The target is an archemetzincin, a member of a family of zinc metalloproteases, from a Bryobacterales bacterium. The site considered here is formed largely by loops, together with a short stretch of strand and neighbouring helical surfaces.

The target sequence is: MRRLDRRFDPQAAYDITRRQYGSALLLRRLVEAAPPGAVKILGLTEHDLFIPMLSFLFGQAQVGGVAALVSLARLRPEFHGWPPEPALLRERARKECFHELGHAFGLVHCEDRGCVMSLSTALAQVDAKRAEYCQDCQALLPRAGFGSEDQ

The binder is a nanobody (VHH) with the starting sequence: QVQLQESGGGLVQAGSSLRLACAATGSSIKNYLVGWYRQAPGKQRGMVAIIFDDGSTQYADSVKGRFTISRDNAKNTVYLQMNSLKPEDTATYYCHAYDFHLYVDDDDDYEYWGQGTQVTVSS

Backbone model:
Amino acid sequence: MRRLDRRFDPQAAYDITRRQYGSALLLRRLVEAAPPGAVKILGLTEHDLFIPMLSFLFGQAQVGGVAALVSLARLRPEFHGWPPEPALLRERARKECFHELGHAFGLVHCEDRGCVMSLSTALAQVDAKRAEYCQDCQALLPRAGFGSEDQ
Amino acid sequence: QVQLQESGGGLVQAGSSLRLACAATGSSIKNYLVGWYRQAPGKQRGMVAIIFDDGSTQYADSVKGRFTISRDNAKNTVYLQMNSLKPEDTATYYCHAYDFHLYVDDDDDYEYWGQGTQVTVSS
């Protein structure tokens, strides 16, 4: 895994009425930024995300594609009026990163609510699941997948 | 590419039921986020119901308990069962499908709308 210290001007994705950023454009910018030969690229953003059908989302990825995007905005306790809690943020971010990378490696949503690939539409659902792929999802991942516990 | 066609609208009396269908052609929508939206004259288009790929659902408060969204992936079709209809449910109902998973090397079409079906509820 290689860290890229690149910053994009996200203003083209900004929607003033929502005060949120369109995730589709940001995800496309990540694909464009991927170095030649990169297997996957993961972007983290502080910006709150939306798509037209949803009031927000925690992240988005191209299934079987190269790019995954995770927003830290709503994972932060302080977004919801609670004091900062860095360990909780790290755990939530780990879950969402595994979730979106799982999509990039071809996984779809899992019916096991404890699996990191289960759909989370609320923060409580993120908190309730493990930062782990269930046995079935793990078996579908390619060897050396980034979401493996063996990393 | 996906094409969406709604059916099942009509004129009914208050208290009646209708079932809308959104049939997709071109590609499977089993992994898409699919929803029903409605627009009454002079109002903005609003969300009615959404179904996710895992089968979980969300509803507008005004329709909770009366409307049910469902998906039949074998028929590539999403339904909206509308019970206990009220005059305020009168609107054009649109099917909307959104591909969560953008593809780099294909066209940029990741959302699709049907042309709409009219539901009119008389008192």
């Amino acid at each position: 895994m290689r860290r890229l210290d690149r910053r994009f001007d996200p203003q083209a994705a900004y929607d003033i009425t929502r005060r949120q950023y369109g995730s589709a454009l940001l995800l496309r910018r990540l694909v464009e930024a991927a170095p030649p030969g990169a297997v996957k690229i993961l972007g983290l953003t502080e910006h709150d995300l939306f798509i037209p059908m949803l009031s927000f989302l925690f992240g988005q990825a191209q299934v079987g594609g190269v790019a995954a995007l995770v927003s830290l905005a709503r994972l932060r306790p302080e977004f919801h009026g609670w004091p900062p809690e860095p360990a909780l943020l790290r755990e939530r971010a780990r879950k969402e990163c595994f979730h979106e990378l799982g999509h990039a490696f071809g996984l779809v949503h899992c019916e096991d609510r404890g699996c990191v690939m289960s759909l989370s539409t609320a923060l409580a659902q993120v908190d309730a699941k493990r930062a782990e792929y269930c046995q079935d999802c793990q078996a579908l991942l390619p060897r050396a997948g980034f979401g493996s516990e063996d990393q | 590419q996906v094409q969406l066609q709604e059916s099942g609208g009509g004129l009914v009396q208050a208290g009646s039921s209708l079932r809308l269908a959104c049939a997709a052609t071109g590609s499977s929508i089993k992994n898409y986020l699919v929803g029903w939206y409605r627009q009454a004259p002079g109002k903005q288009r609003g969300m009615v119901a959404i179904i996710f790929d895992d089968g979980s659902t969300q509803y507008a408060d005004s329709v909770k308990g009366r409307f049910t969204i469902s998906r039949d992936n074998a028929k590539n079709t999403v339904y909206l069962q509308m019970n206990s209809l009220k005059p305020e449910d009168t609107a054009t109902y649109y099917c909307h499908a959104y591909d969560f998973h953008l593809y780099v090397d294909d066209d940029d079409d990741y959302e699709y709308w049907g042309q709409g079906t009219q539901v009119t509820v008389s008192s």

Residues are numbered sequentially along each chain, not by an antibody scheme. All structures and effects on binding are computed, and none has been checked by experiment.

In the starting model, binder Leu33, Tyr37, His96 and Tyr98 gather around the target loop from Ile51 to Leu54. In CDR2, Phe52 lies against target Leu54, Leu119 and Thr121, Asp53 hydrogen bonds to target His109, and Asp54 pairs with target Arg113. CDR3 runs past target Gln60 to Val63 and reaches the helix bearing target Ala24, Leu27, Arg28 and Val31. This design is the current lead at the outset, and each mutant is built on and compared with the lead of the moment.

The mutant F100S/V104L, in CDR3, comes out behind in the prediction. Binder Phe100 makes a backbone hydrogen bond to target Gln60, whereas serine only grazes that region. Binder Val104 rests on target Val31, but the longer leucine merely brushes target Ala24 and Arg28. A new salt bridge from binder Asp106 to target Arg28 apparently does not repay these losses, and neither mutation is kept.

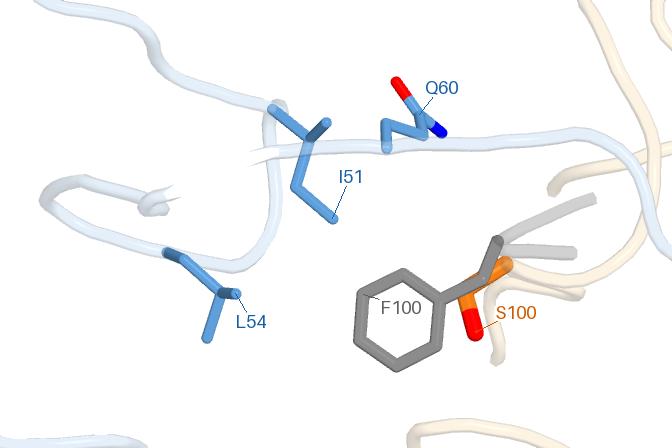
F100S beside target Ile51, Leu54 and Gln60, with the old side chain in gray, the new one in orange and target residues in blue. In every panel, a dashed line is a polar contact in that particular model; a bond that most other predictions lack is treated as absent in the text.

G35R/Y110R is predicted to destabilize the complex severely. In the lead, Gly35 of CDR1 lies at the edge of target Met53, and Tyr110 of CDR3 just reaches target Ala24. The mutant cannot be placed reliably on the target, so its contacts are unknown. One possibility is that a long, charged arginine in place of glycine crowds the surface that receives the target methionine.

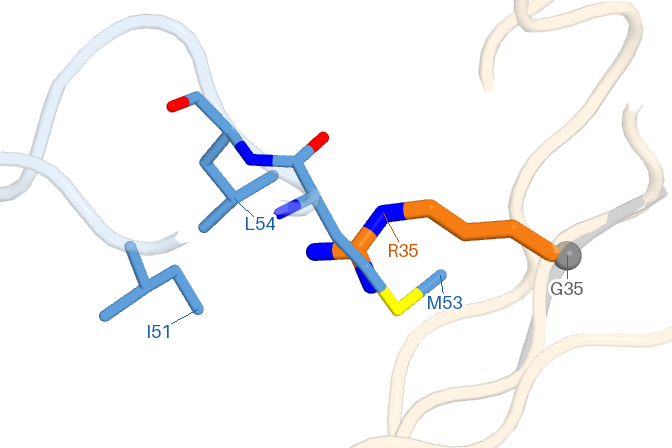
G35R laid onto the earlier design's pose, near target Ile51, Met53 and Leu54.

With D53L/V104G, predicted binding is greatly diminished. Leucine cannot reproduce the hydrogen bond from the binder's Asp53 side chain to target His109, and glycine lacks the carbons with which binder Val104 covers target Val31. The model yields no dependable arrangement of the complex, and either loss could be responsible.

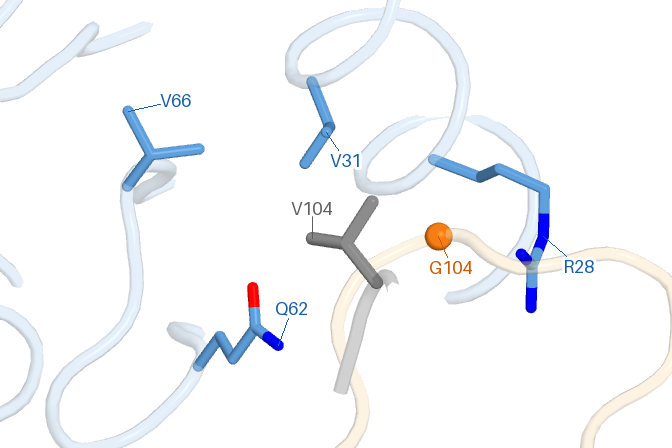
V104G superimposed on the earlier design's pose, with target Arg28, Val31, Gln62 and Val66.

S56T/D108S leaves the prediction essentially unchanged. In CDR2, threonine adds a methyl group and settles against target Leu119, which Ser56 hardly reaches. In CDR3, serine gives up the salt bridge between binder Asp108 and target Arg28. The effects may cancel, or both may be small, as is common for charge pairs exposed to water. The starting design remains the current lead.

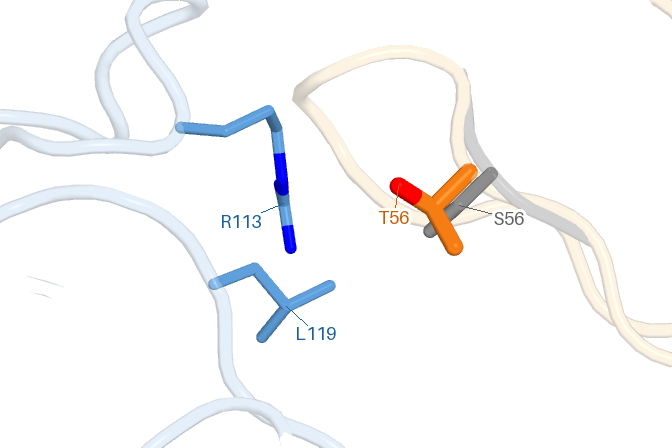
S56T with target Arg113 and Leu119.

The CDR2 mutant F52G/D53G falls far behind in the prediction. It removes both the ring that covers target Leu54, Leu119 and Thr121 and the carboxylate that engages target His109, and no trustworthy binding mode emerges. Adjacent glycines may also loosen the loop, so lost contacts cannot be separated from lost shape.

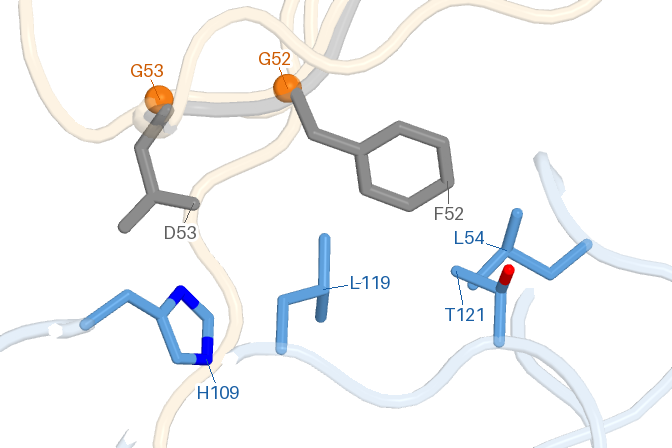
F52G/D53G laid onto the earlier design's pose, with target Leu54, His109, Leu119 and Thr121.

For D54T/Y103L, predicted binding is about level with the current lead. Binder Thr54 loses the salt bridge to target Arg113 but stays against target Leu119 and also meets His109. At binder position 103, leucine skims target Gln62 much as tyrosine does, while binder His96 gains contact with target Pro52. This salt bridge, too, seems replaceable, although the mutations are not carried forward.

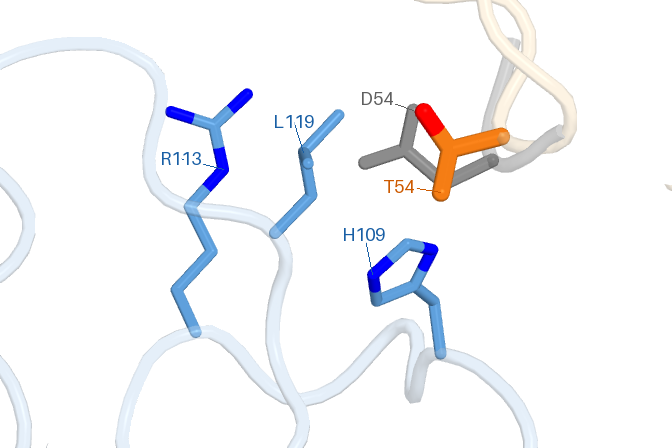
D54T among target His109, Arg113 and Leu119.

L33I/H101R is predicted to diminish binding sharply. In the lead, Leu33 of CDR1 touches target Met53 and Leu54, and His101 of CDR3 sits against target Val63 and His103. The mutant's placement is too uncertain to interpret. Isoleucine branches closer to the backbone than leucine, and arginine replaces a compact ring with a flexible, charged chain, so either could spoil a close fit.

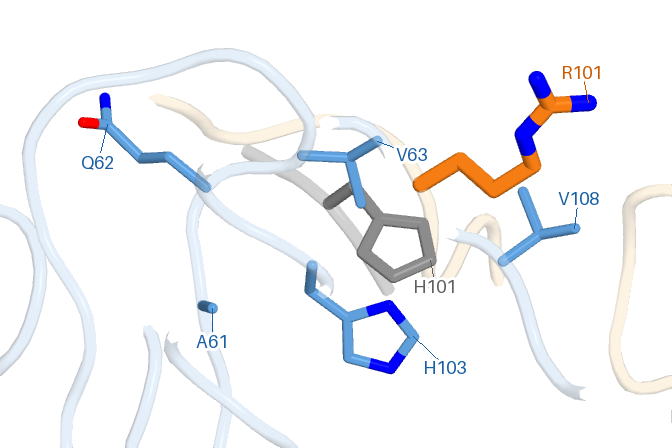
H101R near target Gln62, Val63, His103 and Val108.

L33V/D54M comes out far behind in the prediction, again without a reliable docking geometry. Valine shortens the side chain that reaches target Met53 and Leu54, and methionine cannot form the salt bridge to target Arg113. Because the mutant carrying Thr54 tolerates losing that bridge, suspicion falls on the β-branched residue at binder position 33, though methionine may bring a penalty of its own.

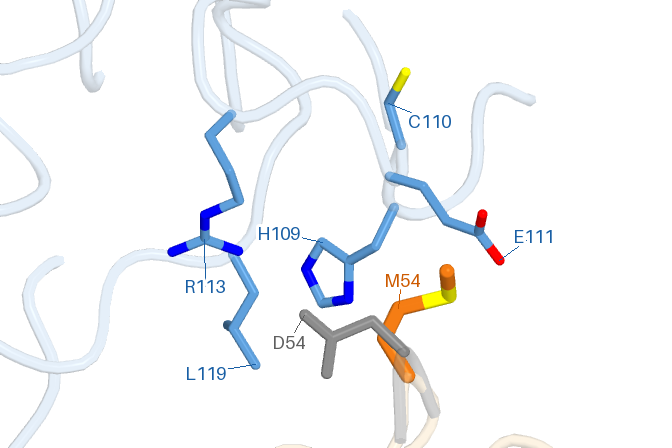
D54M with target His109, Arg113 and Leu119.

L33F/H101Y is predicted to stabilize the complex and becomes the current lead. Binder Phe33 keeps the contacts with target Met53 and Leu54 and extends to His109. Binder Tyr101 retains the histidine's contacts with target Val63 and His103, adds Val108 and His109, and hydrogen bonds to both the backbone and side chain of target His109. Its own backbone also pairs with that of target Val63.

Nearby, binder His96 now meets target Pro52 and binder Phe100 lies against target Leu57 and Gln60, while binder Leu102 leaves target Leu27. The larger aromatic side chains appear to fill space that their predecessors leave open, with tyrosine supplying a polar tip as well. Tyr101 shows the richer change in contacts, but the gain belongs to the pair.

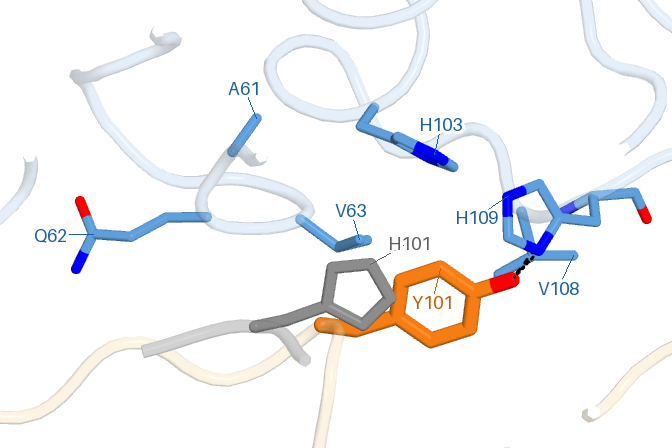
H101Y surrounded by target Val63, His103, Val108 and His109.

Y103R/D108W, in CDR3, comes out ahead in the prediction, and both mutations are carried forward. By this stage binder Asp108 no longer holds a persistent contact with the target. Tryptophan in its place spreads across target Leu27, Arg28, Val31 and Gln62, a surface whose aliphatic groups, including the arginine stem, suit a broad indole ring. Binder Arg103 has no lasting partner, where tyrosine only grazes target Gln62. Tryptophan is therefore the likelier source of the gain, although it is not tested alone.

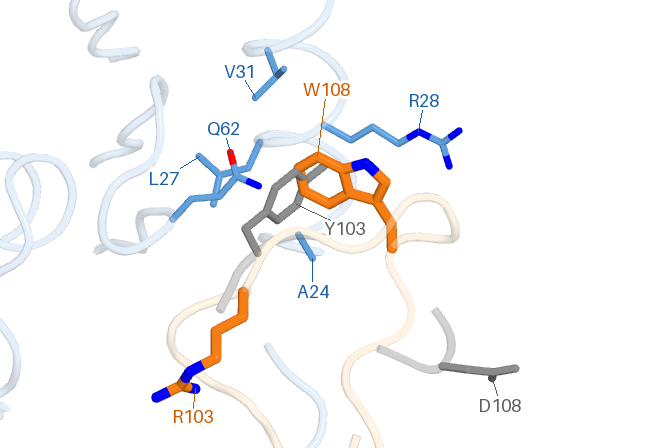
Y103R/D108W with the old binder laid onto the new pose, beside target Leu27, Arg28, Val31 and Gln62.

F52M/L102P is predicted to destabilize the complex markedly. Binder Met52 still reaches target Leu119 and Thr121 but loses the phenylalanine's contact with target Leu54. Binder Leu102 rests on target Gln60 and Gln62, whereas proline makes only glancing contacts. The backbone pairing of binder Tyr101 with target Val63 disappears, as does a hydrogen bond from binder Tyr98 to target Gln60, and binder Phe33 shifts from target His109 to Leu54. These wider changes suggest that proline's constrained backbone distorts CDR3, perhaps compounding the loss of the CDR2 ring.

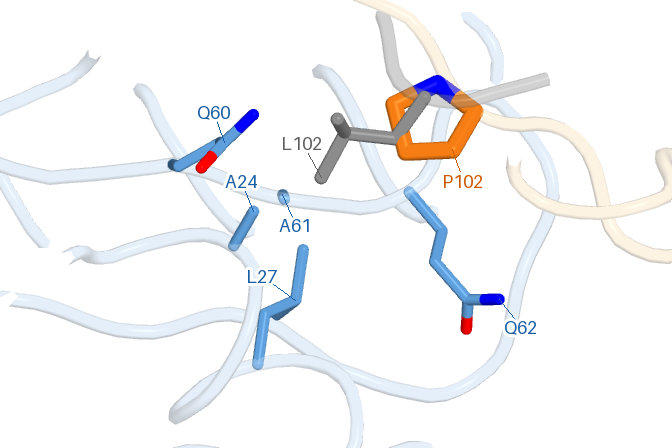
L102P alongside target Leu27, Gln60, Ala61 and Gln62.

F100I/E111D, in CDR3, is predicted to boost binding and gives the new current lead. The local contacts do not readily explain this. Binder Phe100 touches target Ile51, Leu57, Gln60 and His109 and makes a backbone hydrogen bond to Gln60, yet isoleucine scarcely reaches His109. Binder Asp111 lies on target Pro52 just as glutamate does. Elsewhere, binder Phe33 trades target Ile51 and His109 for Leu54 and Leu119, binder Tyr110 gains a hydrogen bond to target Gln62, and binder Tyr98 leaves target Pro52. The benefit may lie in this general resettling.

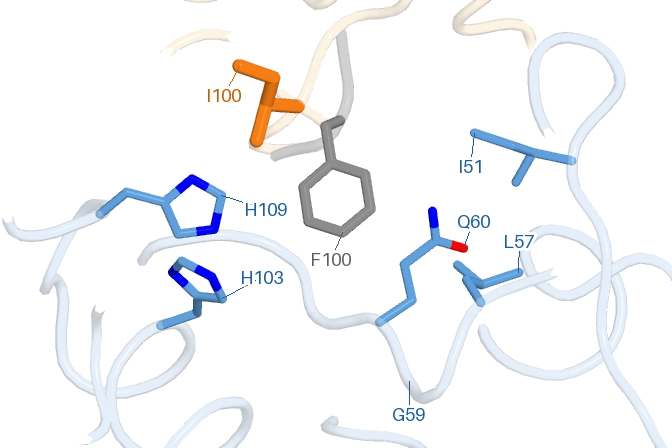
F100I near target Ile51, Leu57, Gln60 and His109.

D53V/Y101V lands far behind the current lead in the prediction. Valine can supply neither the hydrogen bond from binder Asp53 to target His109 nor that from binder Tyr101 to the same residue's backbone, and it offers much less surface than the tyrosine ring. No credible complex is obtained, plausibly because CDR2 and CDR3 lose their polar hold on this target loop together.

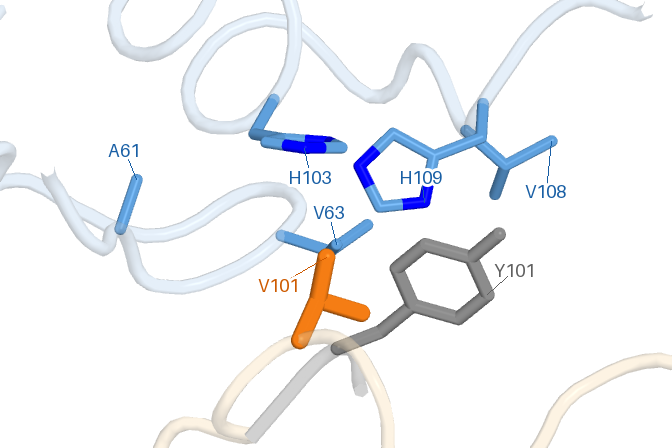
Y101V with target Ala61, Val63, His103, Val108 and His109.

With W108D/D111E, which restores two starting residues, predicted binding is strongly diminished. Binder Asp108 only brushes target Arg28, abandoning the helical patch that tryptophan covers, and binder Leu102 loses its backbone hydrogen bond to target Gln62. Binder position 111 contacts target Pro52 with either acidic residue, so the missing indole is the more probable cause.

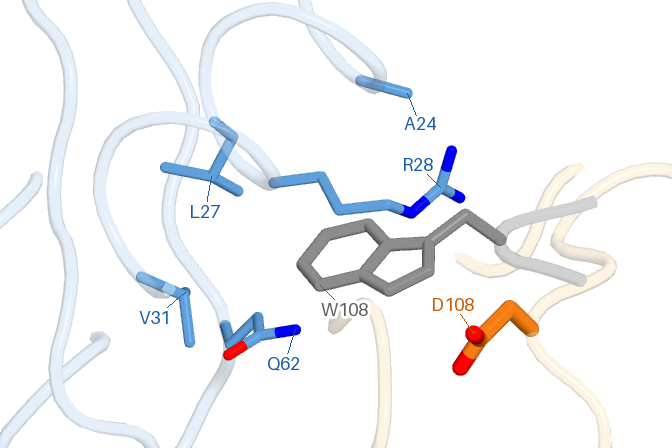
W108D facing target Leu27, Arg28, Val31 and Gln62.

Y101V/W108D is predicted to destabilize the complex greatly. Binder Val101 keeps its backbone pairing and side-chain contact with target Val63 but no longer reaches target His103, Val108 or His109. Binder Asp108 again makes only a faint contact with target Arg28. Binder Leu102 and Tyr110 lose their hydrogen bonds to target Gln62, although Tyr110 gains contact with target Ala24. Backbone pairing seems insufficient once both large aromatic side chains are gone.

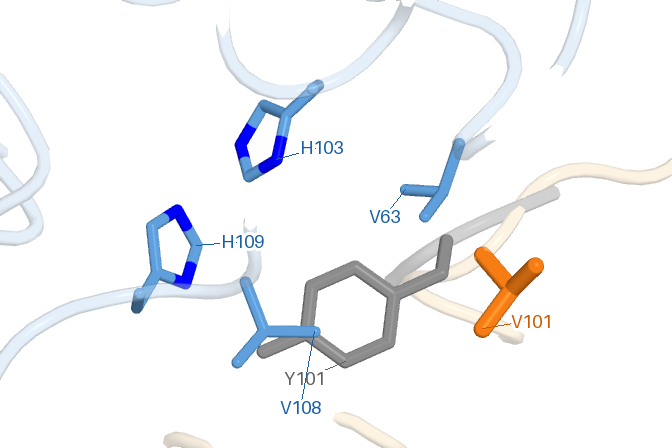
Y101V next to target Val63, His103, Val108 and His109.

The best design overall is thus the lead established by F100I/E111D, carrying L33F/F100I/H101Y/Y103R/D108W/E111D. It comes out far ahead of the starting nanobody in the prediction, and its interface is modelled with confidence.

Its sequence is: QVQLQESGGGLVQAGSSLRLACAATGSSIKNYFVGWYRQAPGKQRGMVAIIFDDGSTQYADSVKGRFTISRDNAKNTVYLQMNSLKPEDTATYYCHAYDIYLRVDDDWDYDYWGQGTQVTVSS

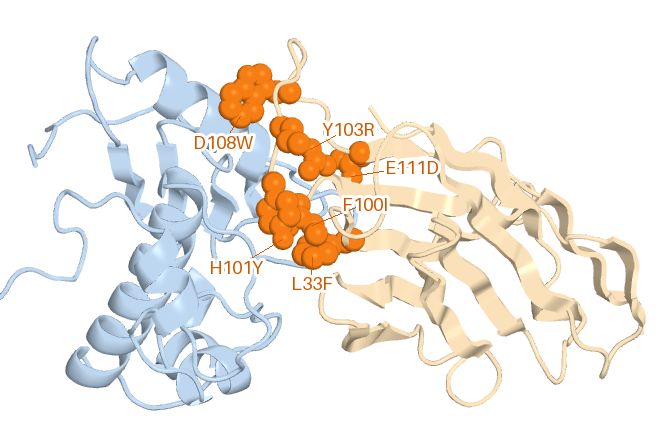
The whole final complex, with the target in pale blue, the binder in pale orange and side chains that differ from the start as orange spheres.

For this target, the predictions favor large aromatic side chains spread across neighbouring patches. The target's Met53 and Leu54 are best met by a largely nonpolar surface, formed by binder Phe33 and Phe52 with Tyr37, Ile50, His96 and Tyr98, with both phenylalanines also reaching target Leu119. Binder position 101 favors tyrosine, which spans target Val63, His103 and Val108 and hydrogen bonds to the backbone of His109. Binder position 108 favors tryptophan against the target helix at Leu27, Arg28 and Val31. Polar support comes from binder Asp53 at target His109 and from a CDR3 backbone able to hydrogen bond with target Gln62 and Val63.

The starting salt bridges from binder positions 54 and 108 appear dispensable, position 103 accepts varied side chains, and position 100 need not be aromatic. The predictions disfavor mutants with β-branched residues at binder position 33, arginine at 35 and 110 together, replacements of Phe52 or Asp53, valine or arginine at 101, proline at 102, or a return from tryptophan to aspartate at 108. Since every mutant carries a pair of mutations, these preferences for individual positions remain inferences.